The target is a STAS/SEC14 domain-containing protein from Hymenobacteraceae.

Target sequence (residues cited without a prefix): MPKTELKKPNGDVFLIAERAPDNSYIHAQWIGIQTLDTVKQGGSLYIEMLEDQPCSRLLNNHKELIGPWDIAQDWIVQYWTPKVMELGLEYMGQVLASGIYGKMSFHQLHQHIGDKFQIKMFEEVAPALEWLLTVDSEKSHLTPTR

Starting antibody Fv (heavy chain H: and light chain L:, each numbered sequentially): VH: QVQLTESGPGLVAPSQSLSITCTVSGFSHTNAEAHWVRQPPGKGLEWLVVISAGGKTAYNSALKSRLSISKDNSKSQVFLKMNSLQTDDTAMYYCARRWIMGYWGQGTTLTVSS VL: DIELTQSPATLSVTPGDSVSLSCRASQSAYFPGHWYQQKSHESPRLLIKYISTLQSGIPSRFSGSGSGTDFTLSINSVETEDFGMYFCQQQNGDIVTFGGGTKLEIK

Modelled complex:
């Protein structure tokens, strides 16, 4: 499956998006400083990927994201979230940004979207992916044991 | 290969209703949004309506009272109805698919004339 | 609804010239900066999405730029196949608006 890179006018990559070969998840890797325009472009690419082929699992990777992106909160809550829910997003493994401001932006977003689909936050990619790939075993409404 | 084919009546009298069908062939885009766009002769593009993957609809506000859109995913078809046709409804009618309209049909001409 | 104003209405150029087409929105759009080409007797063709993302199969002489309410489609070294109409498009919520178009014609 091909990677898609989105670049700022200066040539810097701000998003790498890739569908897993078996379509078990989509990996969205956000890089550097984000603006309202870069979030709109990246979020729109993901919506188009879901239109091409449904995929219920998103690995949303902010590990390399720098700084706050609060300016994009309204757009994500009002426009992106309803679209992706309608297209079948069910599980989001969120890899938090390394920096405090990127983390704070996601915690703020989570207050508005945390009940829309299942979101779990992680510090690292590997545990997030492991969770994403095992979470659907409970889709039959079985109650997990502790 | 994806193809979109519009089919409609061609010529109708004023005050009648339009019903046109968009059929997707070659590849099913049941999860993609569907749009109708028209273009009067020698003029620009006018967006009419969208139906989303989940069946939500939104309409051009100036035309909303006269338009309806529906779909049948099992047949890969999208339908446009337009009531109370007037001569200024004469146009090429296009079906377009995806949220960002990357797939367009060839269009079907509607002429509204006595 | 957001209005899109395209300028100029007509550009007359010689093949080999470089041109820029302008699109101005009446207010900031949630999904700005899509561009379409329409040649005579053809359906519209998506060129640019999300301001600057070139659609697959579109020649690299086309590029998009802009921010806020001002967007530009650039064609570097116009070829004879490029003549026709160009429309900008935005989406605000579920509502779509097209600009009035710019005609690119041979001088």
């Amino acid at each position: 499956m091909p990677k898609t890179e989105l670049k700022k006018p200066n040539g810097d990559v701000f998003l790498i998006a890739e569908r897993a070969p078996d379509n078990s998840y989509i990996h969205a890797q956000w890089i550097g400083i984000q603006t309202l325009d870069t979030v709109k472009q990246g979020g729109s690419l993901y919506i188009e990927m879901l239109e091409d082929q449904p995929c219920s699992r998103l690995l949303n990777n902010h590990k390399e994201l720098i700084g706050p992106w609060d300016i994009a909160q309204d757009w994500i809550v009002q426009y992106w979230t309803p679209k992706v829910m309608e297209l079948g997003l069910e599980y989001m493994g969120q890899v938090l940004a390394s920096g405090i401001y990127g983390k704070m932006s996601f915690h703020q977003l989570h207050q508005h979207i945390g009940d829309k689909f299942q979101i779990k936050m992680f510090e690292e990619v590997a545990p997030a992916l492991e969770w994403l790939l095992t979470v659907d075993s409970e889709k039959s409404h079985l109650t997990p044991t502790r | 290969q994806v193809q979109l084919t519009e089919s409609g009546p061609g010529l109708v009298a004023p005050s009648q209703s339009l019903s046109i069908t968009c059929t997707v062939s070659g590849f099913s885009h049941t999860n993609a949004e569907a749009h109708w766009v028209r273009q009067p002769p020698g003029k620009g593009l006018e967006w009419l309506v969208v139906i989303s993957a989940g069946g939500k609809t939104a309409y051009n506000s100036a035309l909303k009272s006269r338009l309806s859109i529906s779909k049948d995913n099992s047949k890969s078809q999208v339908f446009l109805k337009m009531n109370s046709l007037q001569t200024d409804d004469t146009a090429m009618y296009y079906c377009a698919r995806r949220w960002i309209m990357g797939y367009w049909g060839q269009g079907t001409t509607l002429t509204v004339s006595s | 609804d957001i209005e899109l104003t395209q300028s100029p209405a007509t550009l007359s150029v010689t093949p080999g010239d470089s041109v820029s087409l302008s699109c101005r929105a009446s207010q900031s759009a949630y999904f700005p900066g899509h561009w379409y080409q329409q040649k005579s007797h053809e359906s519209p063709r998506l060129l640019i999405k999300y301001i600057s993302t070139l659609q697959s199969g579109i020649p690299s002489r086309f590029s998009g730029s802009g921010s806020g309410t001002d967007f530009t489609l650039s064609i570097n070294s116009v070829e004879t196949e490029d003549f026709g109409m160009y429309f900008c498009q935005q989406q605000n919520g579920d509502i779509v608006t097209f600009g009035g178009g710019t005609k690119l014609e041979i001088k």

All structures here are computer models, and every effect on binding is predicted from them rather than measured.

## Variant 1: CDR-H2

H:Ala53→Val is predicted to leave the stability of the complex about unchanged. The alanine only grazes Glu86 and Leu87, whereas the larger valine rests against Leu87. Elsewhere, H:Arg98 gains packing against Glu51, but H:Glu33 loses its backbone hydrogen bond to that residue. These changes may offset one another, and the starting design remains the baseline.

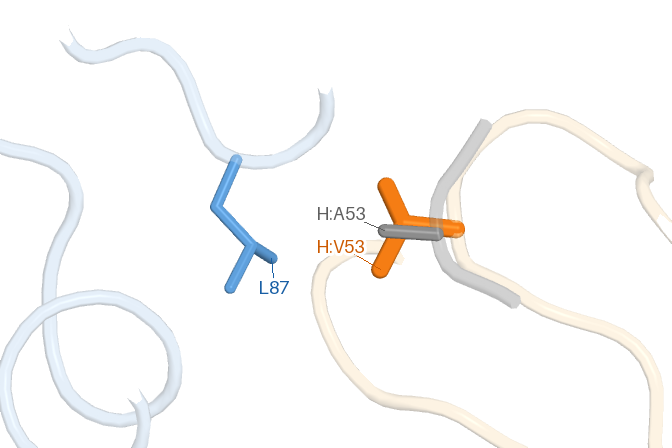
H:Ala53→Val beside Leu87, with the old side chain in gray, the new one in orange and the target in blue. Each close-up shows one of several predicted models, with close polar atoms joined by dashes; the description keeps to bonds found in a majority of the models.

## Variant 2: CDR-H3 and CDR-L1

H:Arg98→Val/L:Tyr30→Lys is predicted to destabilize the complex greatly. In the baseline, the arginine forms salt bridges with Glu48 and Asp52, while the tyrosine lies against Trp75 and Tyr79 and hydrogen-bonds to Asp74. The variant cannot be placed reliably on the target, so its contacts are unknown, and neither swap can be blamed alone. Both are dropped.

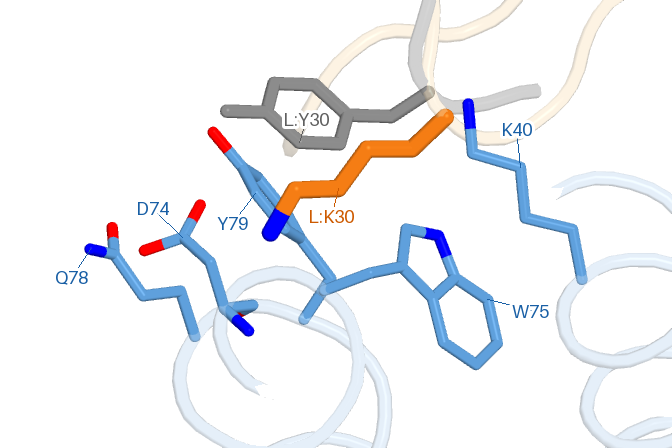
L:Tyr30→Lys overlaid on the baseline pose, with Lys40, Asp74, Trp75, Gln78 and Tyr79.

## Variant 3: Two glycines

For H:Arg98→Gly/L:Ala29→Gly, the predicted effect is positive. The arginine's salt bridges disappear, leaving a glycine that just brushes Glu51, and L:Gly29 lacks the alanine's backbone hydrogen bond to Lys40. H:Ala32 now packs against Glu51, although that acid also comes close to the like charge of H:Glu33. L:Tyr30 trades its Asp74 bond and Trp75 packing for a hydrogen bond to Tyr79.

With so much lost, the contacts do not readily explain the gain, though glycine may let the loops settle with less strain. This variant becomes the baseline.

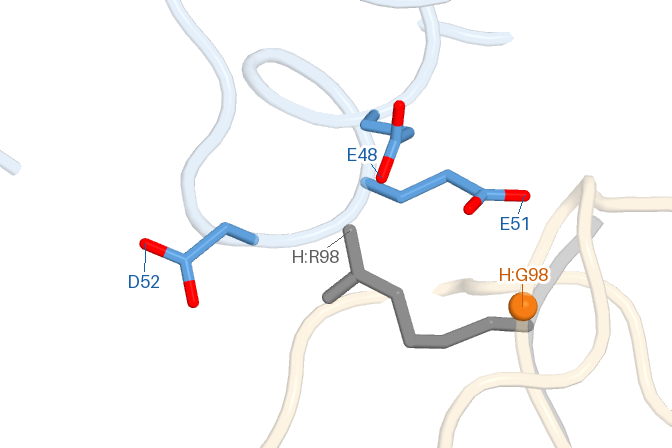
H:Arg98→Gly with Glu48, Glu51 and Asp52.

## Variant 4: Leucine in CDR-H2

H:Ser52→Leu is predicted to destabilize the complex. The serine hydrogen-bonds to Glu86, while leucine can only lean against it. H:Trp99 also exchanges packing against Lys83 for packing against Glu51. The likely cost is that a carboxylate receives a hydrocarbon neighbor in place of a polar partner. The serine stays.

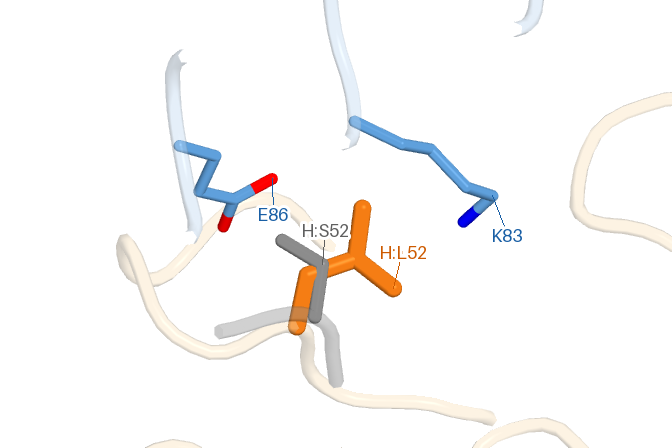
H:Ser52→Leu beside Lys83 and Glu86.

## Variant 5: CDR-H1 and CDR-H2

The predicted effect of H:Phe27→Val/H:Ser52→Tyr is strongly negative. No dependable binding geometry emerges. Tyrosine keeps a hydroxyl but may be too bulky for the place where serine meets Glu86. H:Phe27 has no persistent target contact, yet could support the shape of its loop. The two possibilities cannot be separated, and the baseline stands.

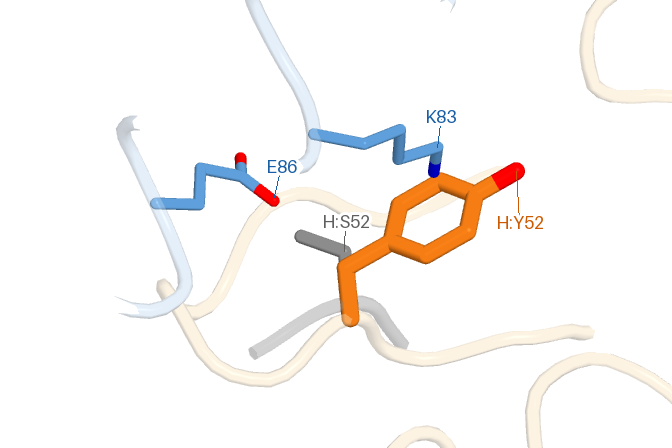
H:Ser52→Tyr superimposed on the baseline pose, near Lys83 and Glu86.

## Variant 6: An aromatic swap in CDR-H3

H:Trp99→Tyr is predicted to stabilize the complex. Like tryptophan, tyrosine packs against the helical residues Ser44, Ile47 and Lys83 and makes a backbone hydrogen bond to Glu51. It adds hydrogen bonds to Ser44 and Tyr79, along with packing against Tyr79, which suggests that the smaller ring fits this site better.

The light chain adjusts too. L:Tyr30 releases Tyr79, L:Phe31 moves from Trp75 to Gln41, and L:Tyr50 gains a hydrogen bond to the Leu45 backbone. The swap is carried forward.

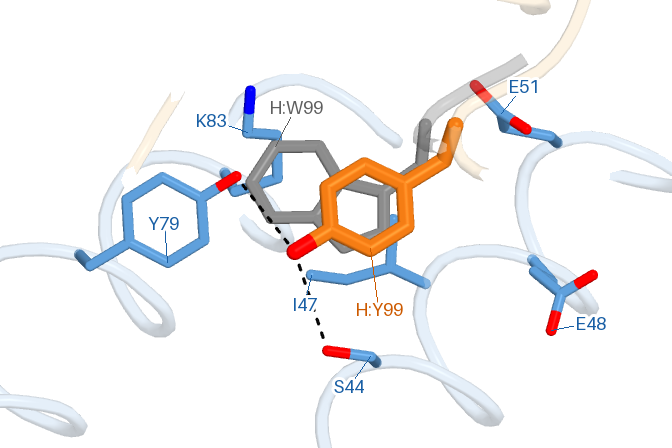
H:Trp99→Tyr among Ser44, Ile47, Glu48, Glu51, Tyr79 and Lys83.

## Variant 7: CDR-H3 and CDR-L3

H:Tyr99→Phe/L:Asp94→Glu has an essentially neutral predicted effect. Phenylalanine keeps the packing against Ser44, Ile47 and Lys83 but loses both side-chain hydrogen bonds and the Tyr79 packing. Glutamate preserves the aspartate's salt bridge to Lys83, though not its hydrogen bond to Tyr79. L:Tyr30 returns to Tyr79 and Trp75, perhaps compensating. The hydroxyl of H:Tyr99 thus appears dispensable in this pairing, but the baseline is retained.

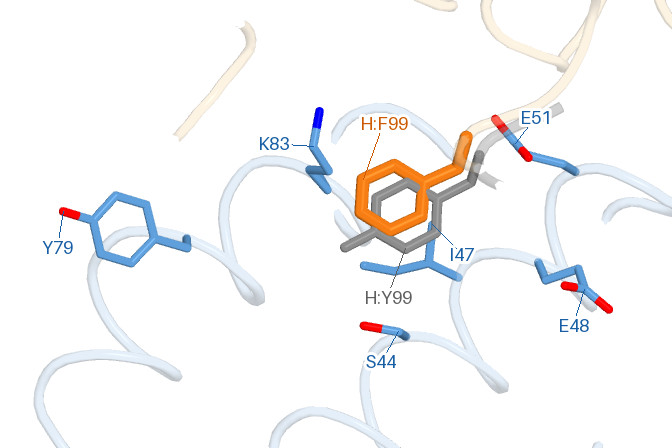
H:Tyr99→Phe with Ser44, Ile47, Glu48, Glu51, Tyr79 and Lys83.

## Variant 8: CDR-L1 and CDR-L2

Together, L:Tyr30→Gly/L:Ser52→Asn are predicted to stabilize the complex. In the current baseline the tyrosine merely skims Asp37, so little contact is sacrificed for a glycine that has no regular partner. Asparagine reaches farther than serine and turns a glancing approach to Lys7 into a hydrogen bond with the backbone of that strand residue. H:Tyr99 also gains packing against Glu48. The new bond plausibly helps, although neither swap is tested alone. Both enter the baseline.

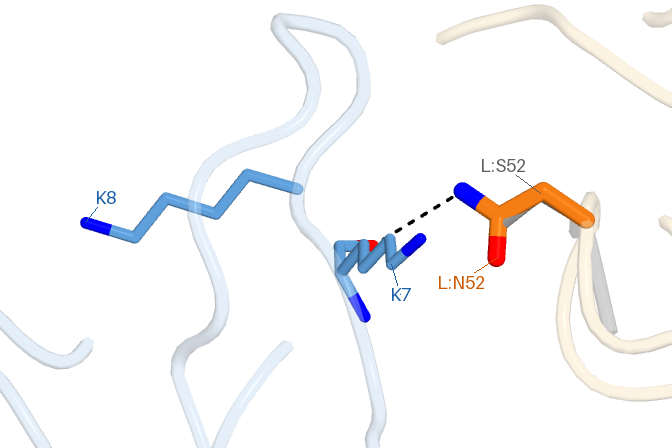
L:Ser52→Asn next to Lys7 and Lys8.

## Variant 9: CDR-H1 and CDR-L1

With H:Ala32→Lys/L:Gly33→Leu, the predicted effect is positive. The alanine by now has only marginal contact with Glu51. Lysine lies along that residue and forms a salt bridge with Asp52, a natural match for an acidic stretch of helix.

Neither L:Gly33 nor its leucine replacement engages the target consistently, so any contribution there is probably indirect. L:Ile51 gains packing against Gln41, while H:Tyr99 loses its Ser44 bond and Glu48 packing, and L:Phe31 leaves Lys40. The credit belongs to the pair, and both swaps are kept.

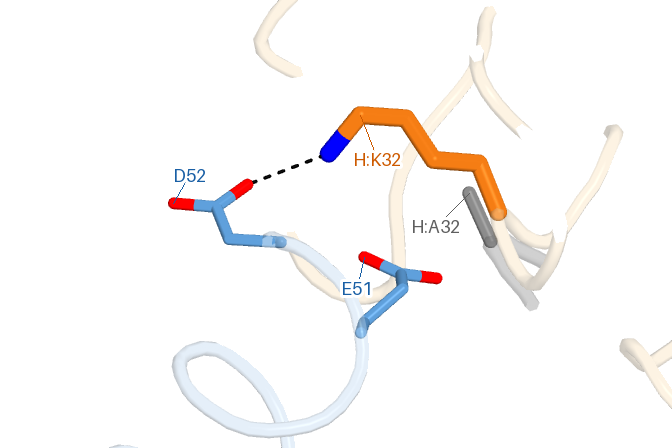
H:Ala32→Lys beside Glu51 and Asp52.

## Variant 10: CDR-H1 and CDR-L3

H:Asn31→Pro/L:Asp94→Ser is predicted to destabilize the complex. Asparagine and proline both sit at the fringe of the interface. The aspartate, however, pairs with Lys83 and both hydrogen-bonds to and packs against Tyr79, whereas the short, neutral serine scarcely reaches either. Losing the charge pair is a likely cause, although proline may also constrain its loop unfavorably. Neither swap is adopted.

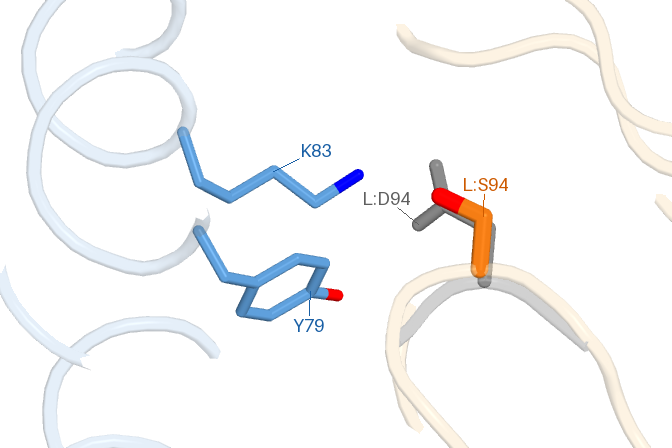
L:Asp94→Ser with Tyr79 and Lys83.

## Variant 11: CDR-H1 and CDR-H3

H:Lys32→Ser/H:Tyr99→Trp has a negative predicted effect. Serine still touches Glu51 but cannot form the salt bridge to Asp52, and tryptophan gives up the tyrosine's contacts with Tyr79. CDR-L1 gains contacts with Trp75 and Tyr79, while CDR-L2 loses its Leu6 packing and its hydrogen bonds to the Lys7 and Leu45 backbones. The result agrees with the earlier preference for tyrosine over tryptophan, though both swaps may contribute. The baseline is unchanged.

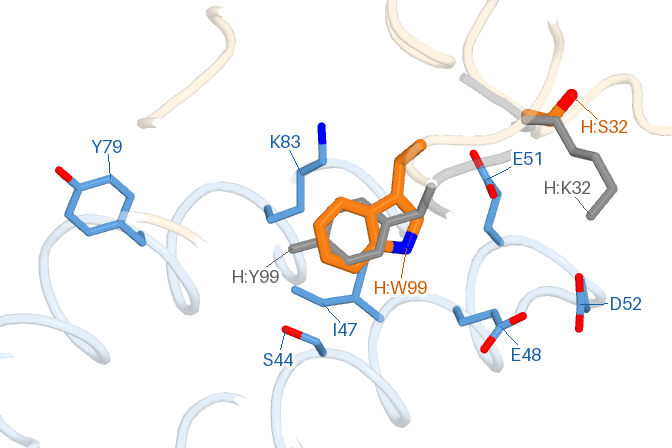
H:Lys32→Ser/H:Tyr99→Trp among Ser44, Ile47, Glu48, Glu51, Asp52, Tyr79 and Lys83.

## Variant 12: CDR-H1 and the light framework

H:Glu33→Gly/L:Lys49→Glu is predicted to destabilize the complex severely. Each swap removes a salt bridge, the first to Lys83 and the second to Glu48. In the baseline geometry, L:Glu49 would also confront Glu48 with a like charge. Any relief of repulsion between H:Glu33 and Glu51 seems insufficient, but the variant's placement is too uncertain to confirm this reading. Both original residues stay.

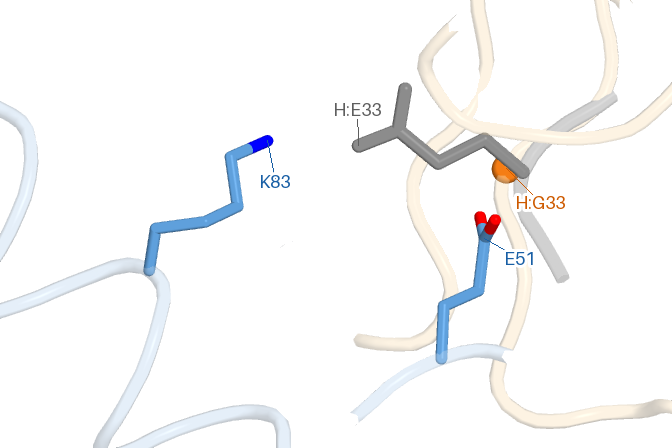
H:Glu33→Gly overlaid on the baseline pose, with Glu51 and Lys83.

## Variant 13: CDR-H2 and CDR-L1

For H:Lys56→Tyr/L:Gly30→Trp, the predicted effect is strongly negative. The lysine lightly touches Pro82 and Glu86, and tyrosine only brushes Glu86. The glycine grazes Asp37 and Lys40, while tryptophan finds no lasting partner. H:Tyr99 even regains its Ser44 bond, and L:Phe31 meets Asp37, so the contacts do not account for the large penalty. The pair is discarded.

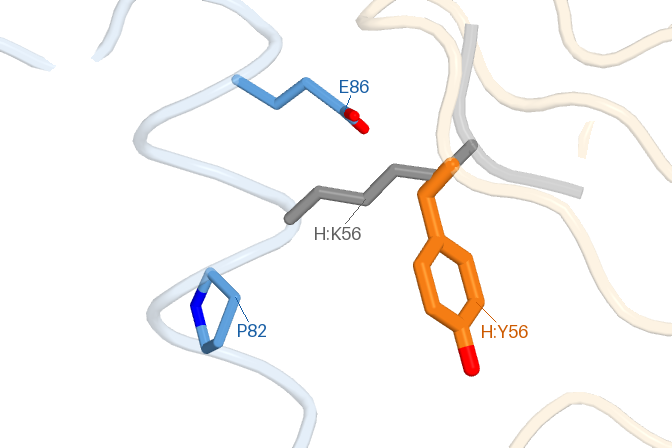
H:Lys56→Tyr near Pro82 and Glu86.

## Variant 14: Glutamate in CDR-L2

L:Tyr50→Glu is predicted to destabilize the complex greatly. The tyrosine spans strand and helix, packing against Leu6, Gln41, Ser44 and Leu45 and hydrogen-bonding to Glu48 and the Ser44 and Leu45 backbones. Glutamate keeps the Leu45 bond and adds a backbone bond to Gln41, but packs only against Ser44 and brings a negative charge close to Glu48. Among other shifts, H:Tyr99 loses Tyr79. Reduced packing and charge repulsion probably act together, and the baseline keeps its tyrosine.

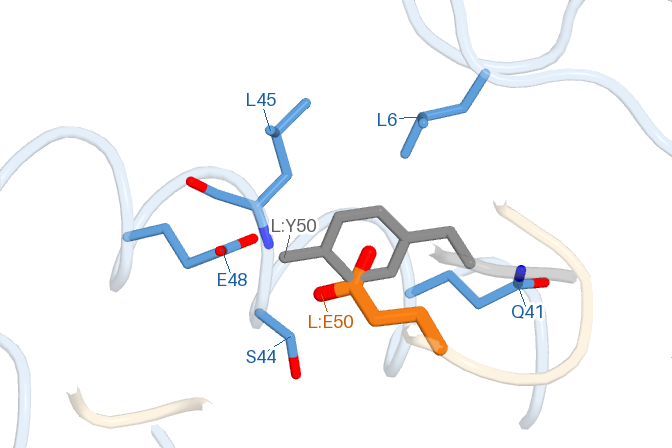
L:Tyr50→Glu with Leu6, Gln41, Ser44, Leu45 and Glu48.

## Variant 15: CDR-H2 and CDR-L3

H:Lys56→Asn/L:Gly93→Met is predicted to make little difference to stability. Asparagine hydrogen-bonds to Glu86, which the lysine hardly engages. Methionine retains the glycine's backbone bond to Tyr79 and adds packing against Trp75 and Tyr79. Further hydrogen bonds link H:Tyr99 to Ser44 and L:Gln91 to Tyr79. The cost of desolvating and ordering these side chains may cancel the added contacts, and the baseline holds.

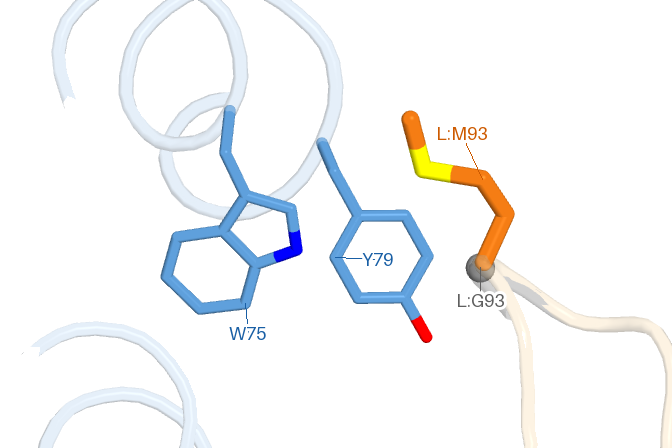
L:Gly93→Met beside Trp75 and Tyr79.

## The resulting design and the target's preferences

The best design is variant 9, which carries H:Ala32→Lys/H:Arg98→Gly/H:Trp99→Tyr/L:Ala29→Gly/L:Tyr30→Gly/L:Gly33→Leu/L:Ser52→Asn. Its interface is modelled with confidence, and its complex is predicted to be far more stable than the starting one.

Final sequence: VH: QVQLTESGPGLVAPSQSLSITCTVSGFSHTNKEAHWVRQPPGKGLEWLVVISAGGKTAYNSALKSRLSISKDNSKSQVFLKMNSLQTDDTAMYYCARGYIMGYWGQGTTLTVSS VL: DIELTQSPATLSVTPGDSVSLSCRASQSGGFPLHWYQQKSHESPRLLIKYINTLQSGIPSRFSGSGSGTDFTLSINSVETEDFGMYFCQQQNGDIVTFGGGTKLEIK

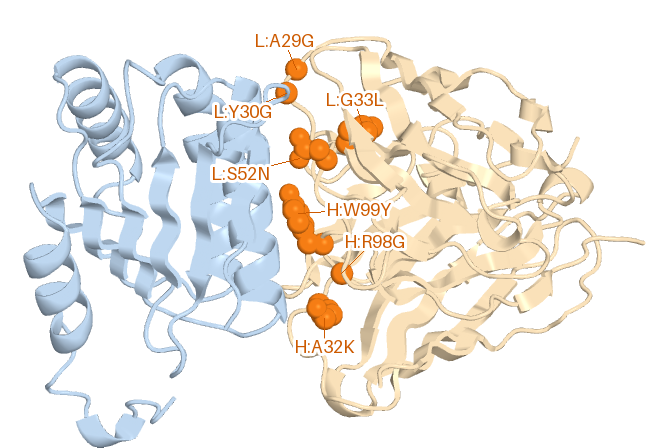
The whole final complex, with the target in pale blue, the binder in pale orange and side chains that differ from the start as orange spheres.

The predictions favor two aromatic anchors on the helix that includes Ser44 and Glu48. L:Tyr50 links this helix to Leu6, and H:Tyr99 links it to Tyr79. At the heavy-chain anchor, tyrosine is preferred to tryptophan, while phenylalanine is tolerated alongside L:Glu94.

Around the anchors, the models favor complementary charges: H:Lys32 for Asp52, L:Lys49 for Glu48, and the acids H:Glu33 and L:Asp94 for Lys83. Compact polar side chains suit the edges, where H:Ser52 meets Glu86 and L:Asn52 meets the Lys7 backbone. H:Gly54, L:Gly29 and L:Gly93 add backbone hydrogen bonds, and H:Ile100 and L:Ile51 add packing against Glu48 and Gln41, respectively.

The clearest predicted liabilities are an acid in place of L:Tyr50 and a bulky replacement for H:Ser52. Paired swaps also argue, less directly, against removing the final salt bridges or putting large aromatics at H:Lys56 and L:Gly30 together. More contacts do not guarantee better predicted binding: the salt bridges of H:Arg98 disappear in a favorable variant, while extra contacts at Leu87 or Trp75 bring no clear gain.